What Makes an Antibody Fit a Carboxypeptidase Regulatory-Like Domain?

The target is a carboxypeptidase regulatory-like domain-containing protein from Flavobacteriia bacterium 40-80.

Target sequence: MKSSNKYILFVLVFVVAFFTGCKPKKDTVAKIYVYNNTNKVIPECRVVLWGKASPDGKGQENVVIYETAYTNSAGEAVFYFSELYQKGMAGVAILNIEAKKGNYNGSGIIKVEEEITNEATVYIAP

Starting antibody Fv, heavy chain (HC) then light chain (LC): VH: DVQLQESGPGLVKPSQSLSLTCSVTGYSISDGYLWSWIRQFPGNKLEWMGYIGIGGLTRFNPSLKSRFSITRDTSKNQFFLKLNSVTTEDTATYYCTRSAIVDGALDFWGQGTSVTVSS VL: DIQLTQTTSSLSASLGDRVTISCRASQDIGKYLNWYQQKPDGTVKLLIYYASNLASGVPSRFTASGSGRDYSLAISNLEQEDIATYFCQQDRSNRLTFGGGTKLEIK

Folding the sequences together gives this model.
Amino acid sequence: MKSSNKYILFVLVFVVAFFTGCKPKKDTVAKIYVYNNTNKVIPECRVVLWGKASPDGKGQENVVIYETAYTNSAGEAVFYFSELYQKGMAGVAILNIEAKKGNYNGSGIIKVEEEITNEATVYIAP
Amino acid sequence: DVQLQESGPGLVKPSQSLSLTCSVTGYSISDGYLWSWIRQFPGNKLEWMGYIGIGGLTRFNPSLKSRFSITRDTSKNQFFLKLNSVTTEDTATYYCTRSAIVDGALDFWGQGTSVTVSS
Amino acid sequence: DIQLTQTTSSLSASLGDRVTISCRASQDIGKYLNWYQQKPDGTVKLLIYYASNLASGVPSRFTASGSGRDYSLAISNLEQEDIATYFCQQDRSNRLTFGGGTKLEIK
Repeated sequence: MKSSNKYILFVLVFVVAFFTGCKPKKDTVAKIYVYNNTNKVIPECRVVLWGKASPDGKGQENVVIYETAYTNSAGEAVFYFSELYQKGMAGVAILNIEAKKGNYNGSGIIKVEEEITNEATVYIAP
Repeated sequence: DVQLQESGPGLVKPSQSLSLTCSVTGYSISDGYLWSWIRQFPGNKLEWMGYIGIGGLTRFNPSLKSRFSITRDTSKNQFFLKLNSVTTEDTATYYCTRSAIVDGALDFWGQGTSVTVSS
Repeated sequence: DIQLTQTTSSLSASLGDRVTISCRASQDIGKYLNWYQQKPDGTVKLLIYYASNLASGVPSRFTASGSGRDYSLAISNLEQEDIATYFCQQDRSNRLTFGGGTKLEIK
């Protein structure tokens, strides 16, 4: 009975050690919430993020961003920047938001930081 | 008023390159719009070829992307289509047009230029 | 790609008539559908955007409706200048596609 406690402790130590491997990079994500002027969520709204950004610390040419998505049933348009961001953005970018559904439109800005989910809200009106 | 006008050769031989120019007046092509090439085949079928817009960013119809390029000269307020290795299947009327960055409706069109690919 | 079908390739009607032109999408396009008029000389102009909204300068005798996959353009009180081919176009996807067109003739 005395030796079982030693083996339990060793197993826990090995299990913890095996779970501390390299962590993958997190996605850079932007979520845009779209509401109308009565604060109702707007599904199926076209949202465009666009702008120019310079890579931090590189002194490189500006990277042009132009991406389109549609809001889901919760009024959220989600943008994944993994492919577009990895070559041209290494830090913080300020992007323009344009949202339009029919004759309703609105605009805004979003600050996009690498490896997090960035959020902004846009209101659309006629 | 915004106006678009296509220009280029009306006849091109197979295997050569087709080069077209769209001249824009009344609006700067470096400002806030997407500038597209559309072609219309005999029999009326319309095909979107691609656009150039913000910062010179291009997007192409994937079925065509290996065969052509779209470029621009902002100092002349012109954008261009170059289609390589043409065949008789590229015979069409070519239009230039624009849309807003948030809207895919094409609000101004050129008059169109007829291009025949023939020996 | 999203396919658009205009099953009627040509129509013949009289001055003053009302006509309706149909367009069906291969999938739900959420009203992201536009209509164009191509005159016989080849000039093209936008008539309708977002299924039902009149473009600037378009006469109110042009109306349109639809949702999901099914869309229509109606022209009331036909005039001689309405002789044209009418195209639907979807912009729901980044790959813009057009219907085959419906030619309108005035008899």

Every structure and binding effect described here comes from computation, not from measurement. Residues are numbered sequentially along each chain.

What happens when HC Ile101, in CDR-H3, becomes its isomer leucine? In the start, Ile101 packs against target Trp50 and Glu98, and its backbone hydrogen-bonds to target Tyr66. With the Ile101Leu swap, predicted affinity increases, and this candidate becomes the current lead. Leu101 keeps the backbone bond and Trp50 but now rests on the Tyr66 side rather than on Glu98. A likely reason is that leucine's differently branched side chain suits the two aromatic residues better than the acid.

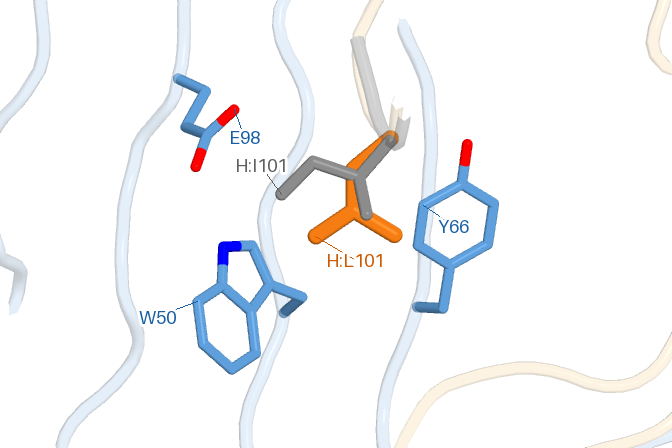
HC Ile101Leu near target Trp50, Tyr66 and Glu98, with the old side chain in gray, the new one in orange and the target in blue. In every panel, a dashed line is a polar contact in that particular model; the text follows the consensus of the predictions, so the two can differ.

Does LC Tyr50, in CDR-L2, need to be a tyrosine? It lies against target Lys101 and Gly102, and the swap is Tyr50Leu. The candidate scores far below the current lead, which stays in place. The model no longer settles on a dependable placement, so there are no new contacts to read. Leucine is nonpolar but has neither the ring nor the hydroxyl, and that loss may be what matters beside a lysine and a glycine.

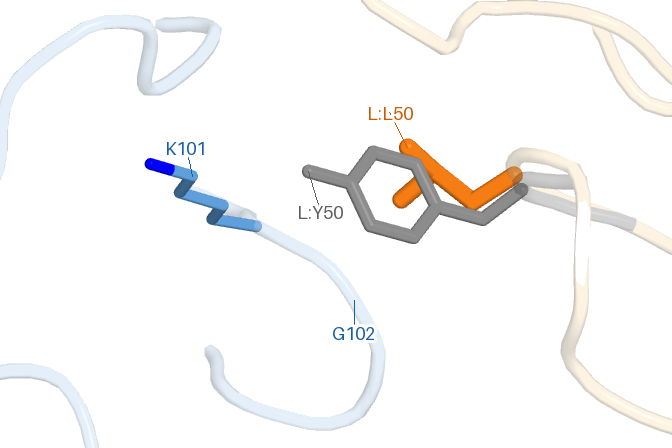
LC Tyr50Leu, shown with target Lys101 and Gly102.

How much side chain does HC position 34 need? Leu34, in CDR-H1, packs against target Tyr66, and Leu34Ala cuts it down to a single methyl group. Computed binding goes down sharply, and the current lead is kept. Again the modelled pose is not trustworthy. The probable cause is lost nonpolar bulk against the tyrosine ring.

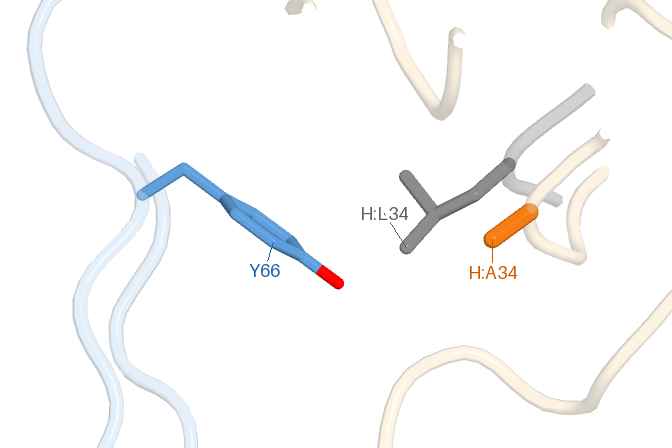
HC Leu34Ala, shown with target Tyr66.

Can histidine stand in for HC Arg59, in CDR-H2? The arginine side chain hydrogen-bonds to the backbone of target Tyr66, and the swap is Arg59His. This one is predicted to impair binding, so the lead does not change. His59 holds no steady contact with the target. Histidine can also form hydrogen bonds, but it is shorter, and it may simply not reach.

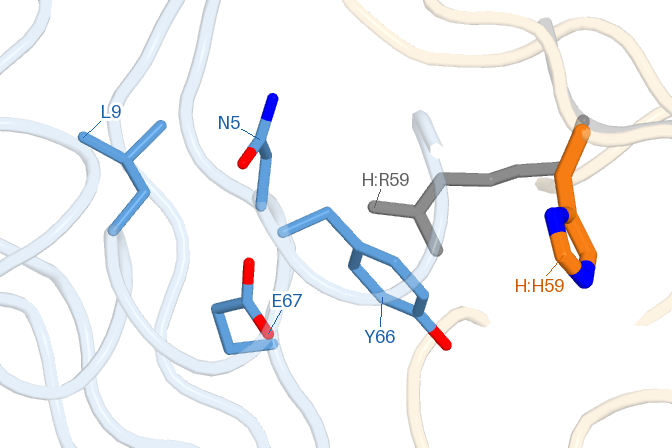
HC Arg59His, shown with target Asn5, Leu9, Tyr66 and Glu67.

Would a bulky aromatic in CDR-H2 help if it came with three smaller swaps? This candidate combines HC Ile54Val, Gly55Trp and Leu101Ile with LC Asn53Ser. In the lead, Ile54 packs on target Trp50, Gly55 only grazes Val64, Leu101 covers Trp50 and Tyr66, and LC Asn53 lies lightly against Gly102 and Asn103. Predicted binding is reduced, and the lead stands. Trp55 does gain broad contact with target Trp50, Gly51, Lys52 and Val64, while Val54 and Ile101 still pack on the target. However, HC Leu34 loses its contact with Tyr66, which may offset the gain. The four swaps cannot be judged separately.

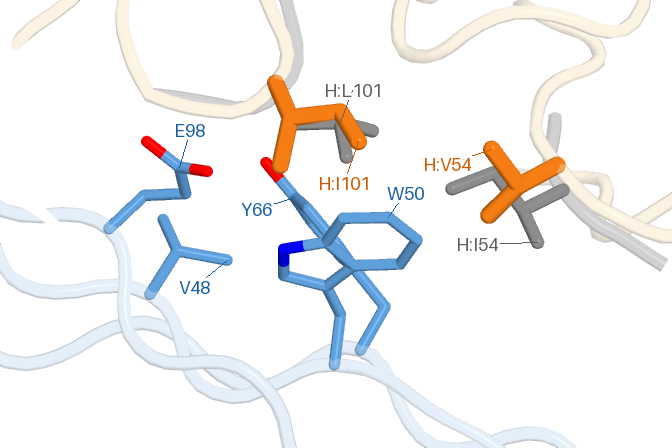
HC Leu101Ile and Ile54Val, shown with target Val48, Trp50, Tyr66 and Glu98.

What if HC Arg59 becomes a small nonpolar residue instead? Arg59Val removes the side chain that bonds to the backbone of target Tyr66. The candidate scores far below the current lead, which is retained. Val59 makes no steady contact, and HC Leu34 also comes away from Tyr66. Valine has no polar group to replace the hydrogen bond, which fits the larger drop.

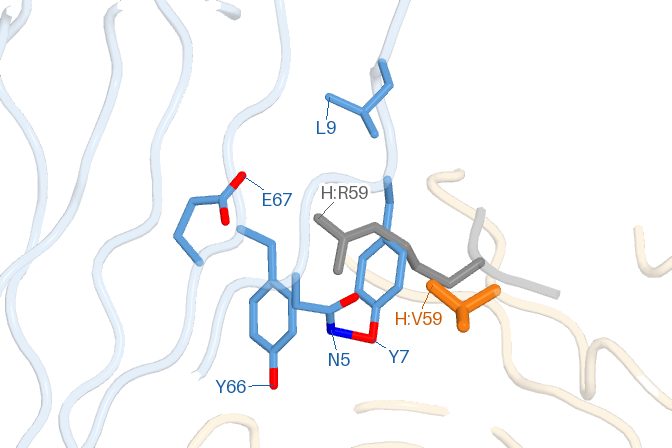
HC Arg59Val, shown with target Asn5, Tyr7, Leu9, Tyr66 and Glu67.

Can an aromatic at HC position 54 work alongside changes in three other loops? The swaps are HC Ile54Phe and Asp103Asn with LC Gly30Ser and Asn53His. Before them, Ile54 packs on target Trp50, Asp103 forms a salt bridge with Lys100, and LC Gly30 and Asn53 make only light contacts, with Glu44 and with Gly102 and Asn103. Predicted affinity decreases by a wide margin, leaving the lead as it was. No reliable pose emerges. Asp103Asn removes the negative charge that faces the lysine, a plausible contributor, but the set does not isolate it.

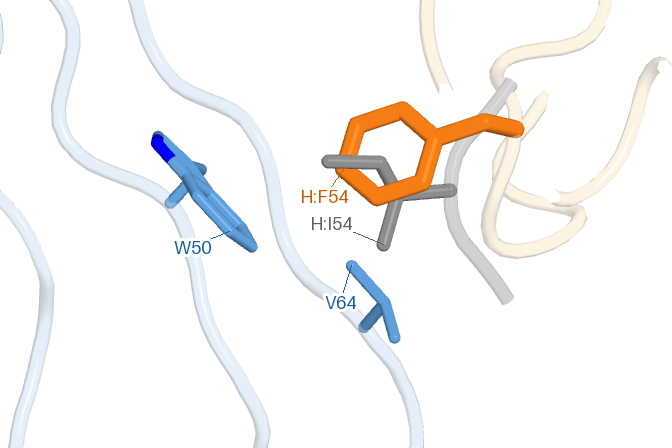
HC Ile54Phe, shown with target Trp50 and Val64.

And if that phenylalanine arrives in different company? Here HC Ile54Phe joins HC Gly53Leu and Gly104Pro, plus LC Gly30Ser. In the lead, Gly53 has no steady contact, Ile54 packs on target Trp50, Gly104 skims Arg46, and LC Gly30 skims Glu44. Predicted binding is improved, and this candidate becomes the current lead. Leu53 now packs on Tyr66, Phe54 spreads over Trp50, Gly51 and Val64, Pro104 packs on Arg46, and LC Ser30 hydrogen-bonds to Glu44. The likely benefit is more nonpolar and aromatic cover, with a polar contact added at the edge, though the credit belongs to the group.

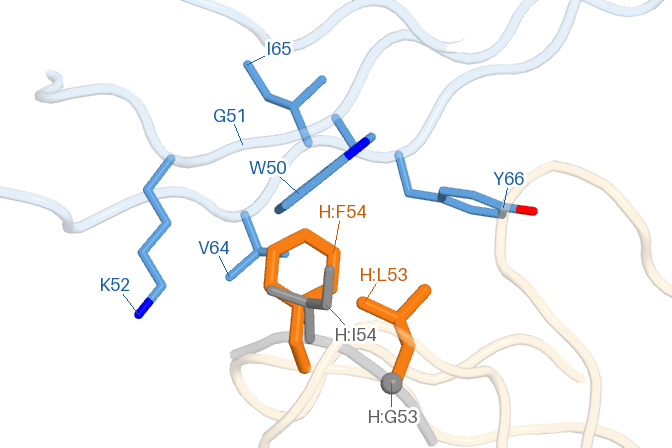
HC Ile54Phe and Gly53Leu, shown with target Trp50, Gly51, Lys52, Val64, Ile65 and Tyr66.

Can four contact residues be replaced by more nonpolar ones? The swaps are HC Leu34Ile and Arg59Phe with LC Ser30Pro and Tyr50Met. In the new lead, Leu34 packs on target Tyr66; Arg59 bonds to the Tyr66 backbone and forms a salt bridge with Glu67; LC Ser30 bonds to Glu44; and LC Tyr50 covers Lys101 and Gly102. Computed binding falls steeply, and the lead is kept. Ile34 still meets Tyr66, Pro30 still touches Glu44, and Met50 lies on Lys100 and Gly102, but Phe59 has no steady contact. The lost polar and charged links probably hurt, though no single swap can be blamed.

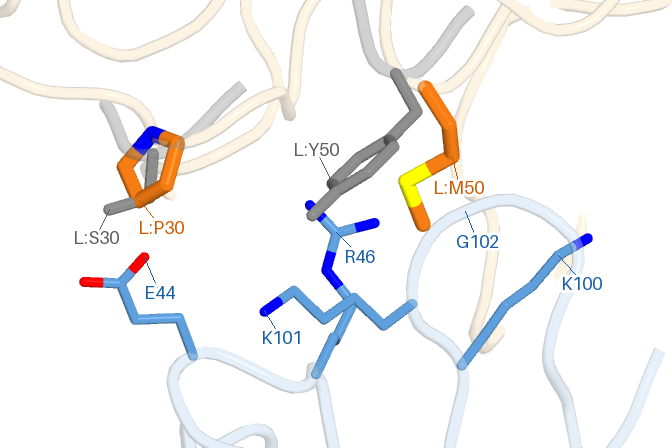
LC Tyr50Met and Ser30Pro, shown with target Glu44, Arg46, Lys100, Lys101 and Gly102.

Is there room for a proline at HC position 32, in CDR-H1? Gly32 has no steady target contact, and the swap is Gly32Pro. Predicted binding is essentially unchanged, so the lead remains. Pro32 gains packing on target Trp50, but LC Tyr49 and Asn53 both lose hydrogen bonds to Asn103. One plausible reading is that the gain and the losses cancel.

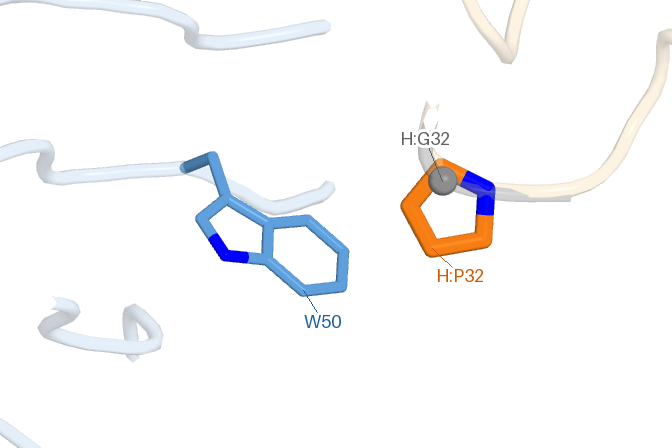
HC Gly32Pro, shown with target Trp50.

Does a large aromatic matter at LC position 96, in CDR-L3? Leu96 does not steadily touch the target, and the swap is Leu96Trp. The candidate scores about level with the lead, which is not replaced. Trp96 makes no steady contact either, so the added ring probably has nothing on the target to work with.

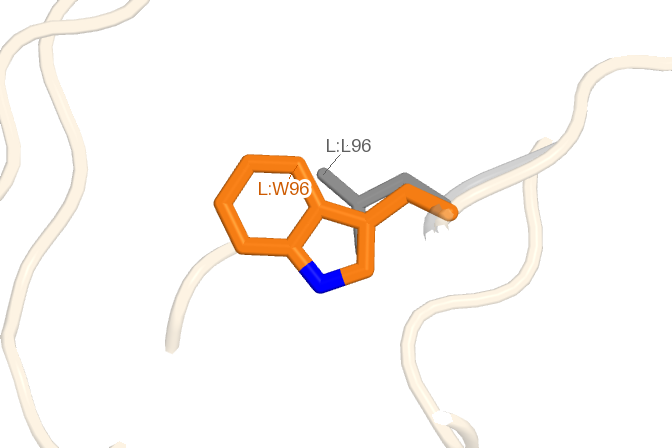
LC Leu96Trp, with no target residue close enough to be drawn.

How do four swaps across the heart of the interface fare? They are HC Leu57Ala and Val102Ile with LC Tyr32Gln and Arg92Tyr. Leu57 packs on target Val64. Val102 bonds through its backbone to Arg46 and packs on Val48, Glu98, Ala99 and Lys100. LC Tyr32 uses its side chain to bond to the backbones of Glu44 and Arg46 and packs on Arg46 and Tyr70, while LC Arg92 meets Tyr70 through both backbone and side chain. Predicted affinity decreases greatly, and the lead holds. Ala57 merely grazes Val64, Ile102 loses its backbone bond, and Gln32 keeps less of tyrosine's contact, though Tyr92 preserves both links to Tyr70. The combined loss of nonpolar cover and hydrogen bonds is a reasonable explanation.

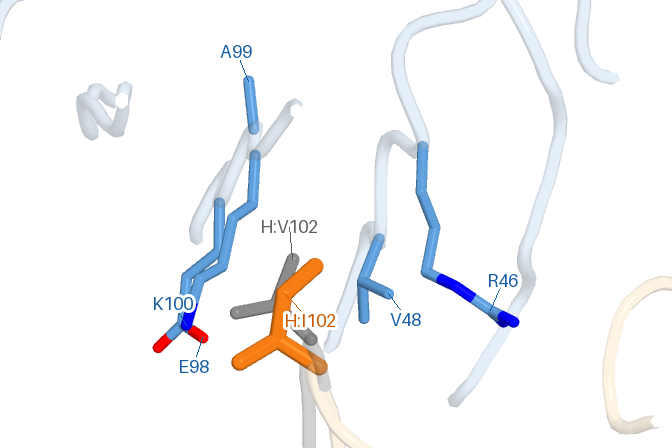
HC Val102Ile, shown with target Arg46, Val48, Glu98, Ala99 and Lys100.

Does a negative charge help at LC position 53, in CDR-L2? Asn53 hydrogen-bonds to target Asn103, and the swap is Asn53Asp. Predicted binding is about the same, and the lead stays. Asp53 only brushes Gly102 and Asn103, so the lost hydrogen bond seems to be worth little in the prediction.

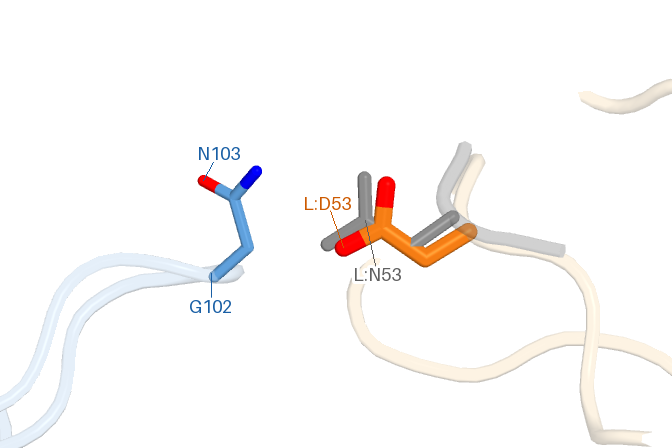
LC Asn53Asp, shown with target Gly102 and Asn103.

What does a small polar residue do at HC position 100, in CDR-H3? Ala100 has no steady target contact, and the swap is Ala100Ser. Computed binding barely moves, and the lead is unchanged. Ser100 also stays clear of the target, although HC Phe54 gains packing on Lys52. With no direct contact at stake, a near-neutral result is unsurprising.

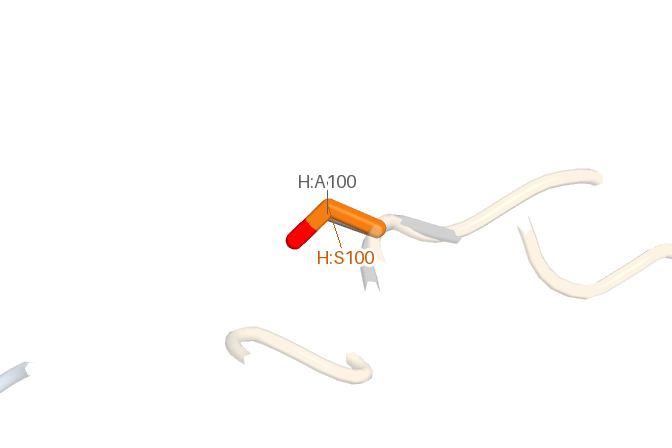
HC Ala100Ser, with no target residue close enough to be drawn.

Is the charge on HC Asp31, in CDR-H1, needed? This residue does not steadily touch the target, and Asp31Gly removes its side chain. The candidate scores roughly level with the lead, which carries on. Gly31 makes no contact, while elsewhere HC Gly55 gains a backbone bond to target Val63 and HC Leu57 packs on Tyr66. Those extra contacts bring no clear predicted gain, and the model does not show why.

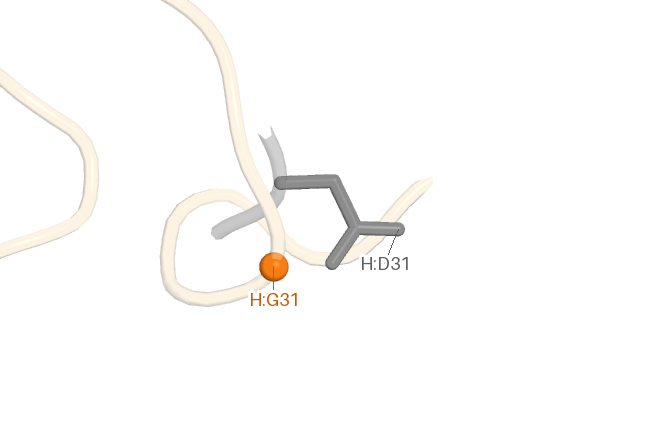
HC Asp31Gly, with no target residue close enough to be drawn.

Can a new salt bridge in CDR-H3 pay off alongside three conservative swaps? The set is HC Leu34Ile and Leu101Arg with LC Tyr50Phe and Asp91Glu. Leu34 packs on target Tyr66, Leu101 on Trp50 and Tyr66, and LC Tyr50 on Lys101 and Gly102, while LC Asp91 forms a salt bridge with Arg46. The combination is predicted to impair binding, and the lead is kept. Arg101 does reach Glu98, and the other three largely keep their contacts. The contacts therefore do not explain the drop; one possibility is that a charged side chain is costly between two aromatic residues.

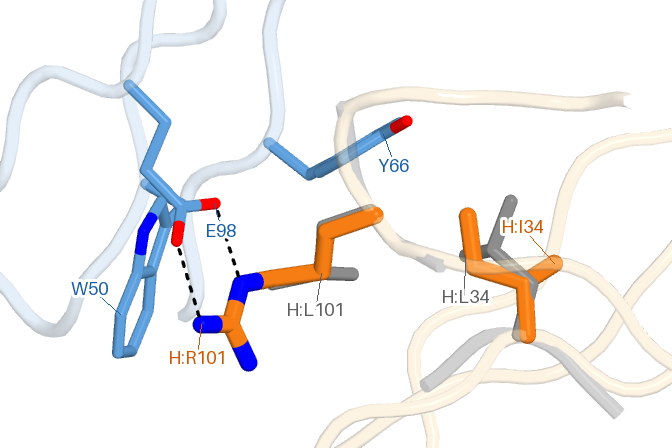
HC Leu101Arg and Leu34Ile, shown with target Trp50, Tyr66 and Glu98.

The overall best is therefore the lead carrying HC Gly53Leu, Ile54Phe, Ile101Leu and Gly104Pro with LC Gly30Ser. Its predicted affinity is far higher than that of the start.

Final design, HC then LC: VH: DVQLQESGPGLVKPSQSLSLTCSVTGYSISDGYLWSWIRQFPGNKLEWMGYILFGGLTRFNPSLKSRFSITRDTSKNQFFLKLNSVTTEDTATYYCTRSALVDPALDFWGQGTSVTVSS VL: DIQLTQTTSSLSASLGDRVTISCRASQDISKYLNWYQQKPDGTVKLLIYYASNLASGVPSRFTASGSGRDYSLAISNLEQEDIATYFCQQDRSNRLTFGGGTKLEIK

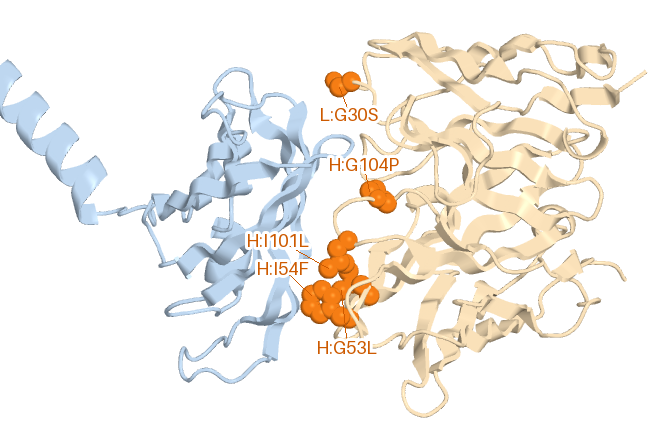
The whole final complex, with the target in pale blue, the binder in pale orange and the side chains that differ from the start as orange spheres.

What does this target want from a binder? The predictions favor a nonpolar heavy-chain surface over target Trp50, Val64 and Tyr66. Leu34 needs its bulk, since alanine alone is very costly. Leucine is favored over isoleucine at 101, and arginine there fares poorly, though only in a mixed set. Leu53 and Phe54 belong to a successful group, but Phe54 also appears in a failed one, so its own value is open.

Around that patch, polar and charged partners matter. HC Arg59 should stay: histidine and valine each lower predicted binding on their own, and phenylalanine does so in company. HC Asp103 faces target Lys100 and LC Asp91 faces Arg46, so acids suit both places, though their replacements were tried only in combinations. LC Tyr50 should remain aromatic rather than become leucine; whether phenylalanine would do is unresolved. HC Val102 and LC Tyr32 also carry many contacts, but evidence for keeping them comes from one combined set.

The predictions advise against trimming Leu34, replacing Arg59, or counting on a new contact to make up for disturbed ones. HC positions 31, 32 and 100 and LC position 96 tolerate the single swaps tried, as does LC Asn53 when it becomes aspartate, so they offer freedom more than affinity.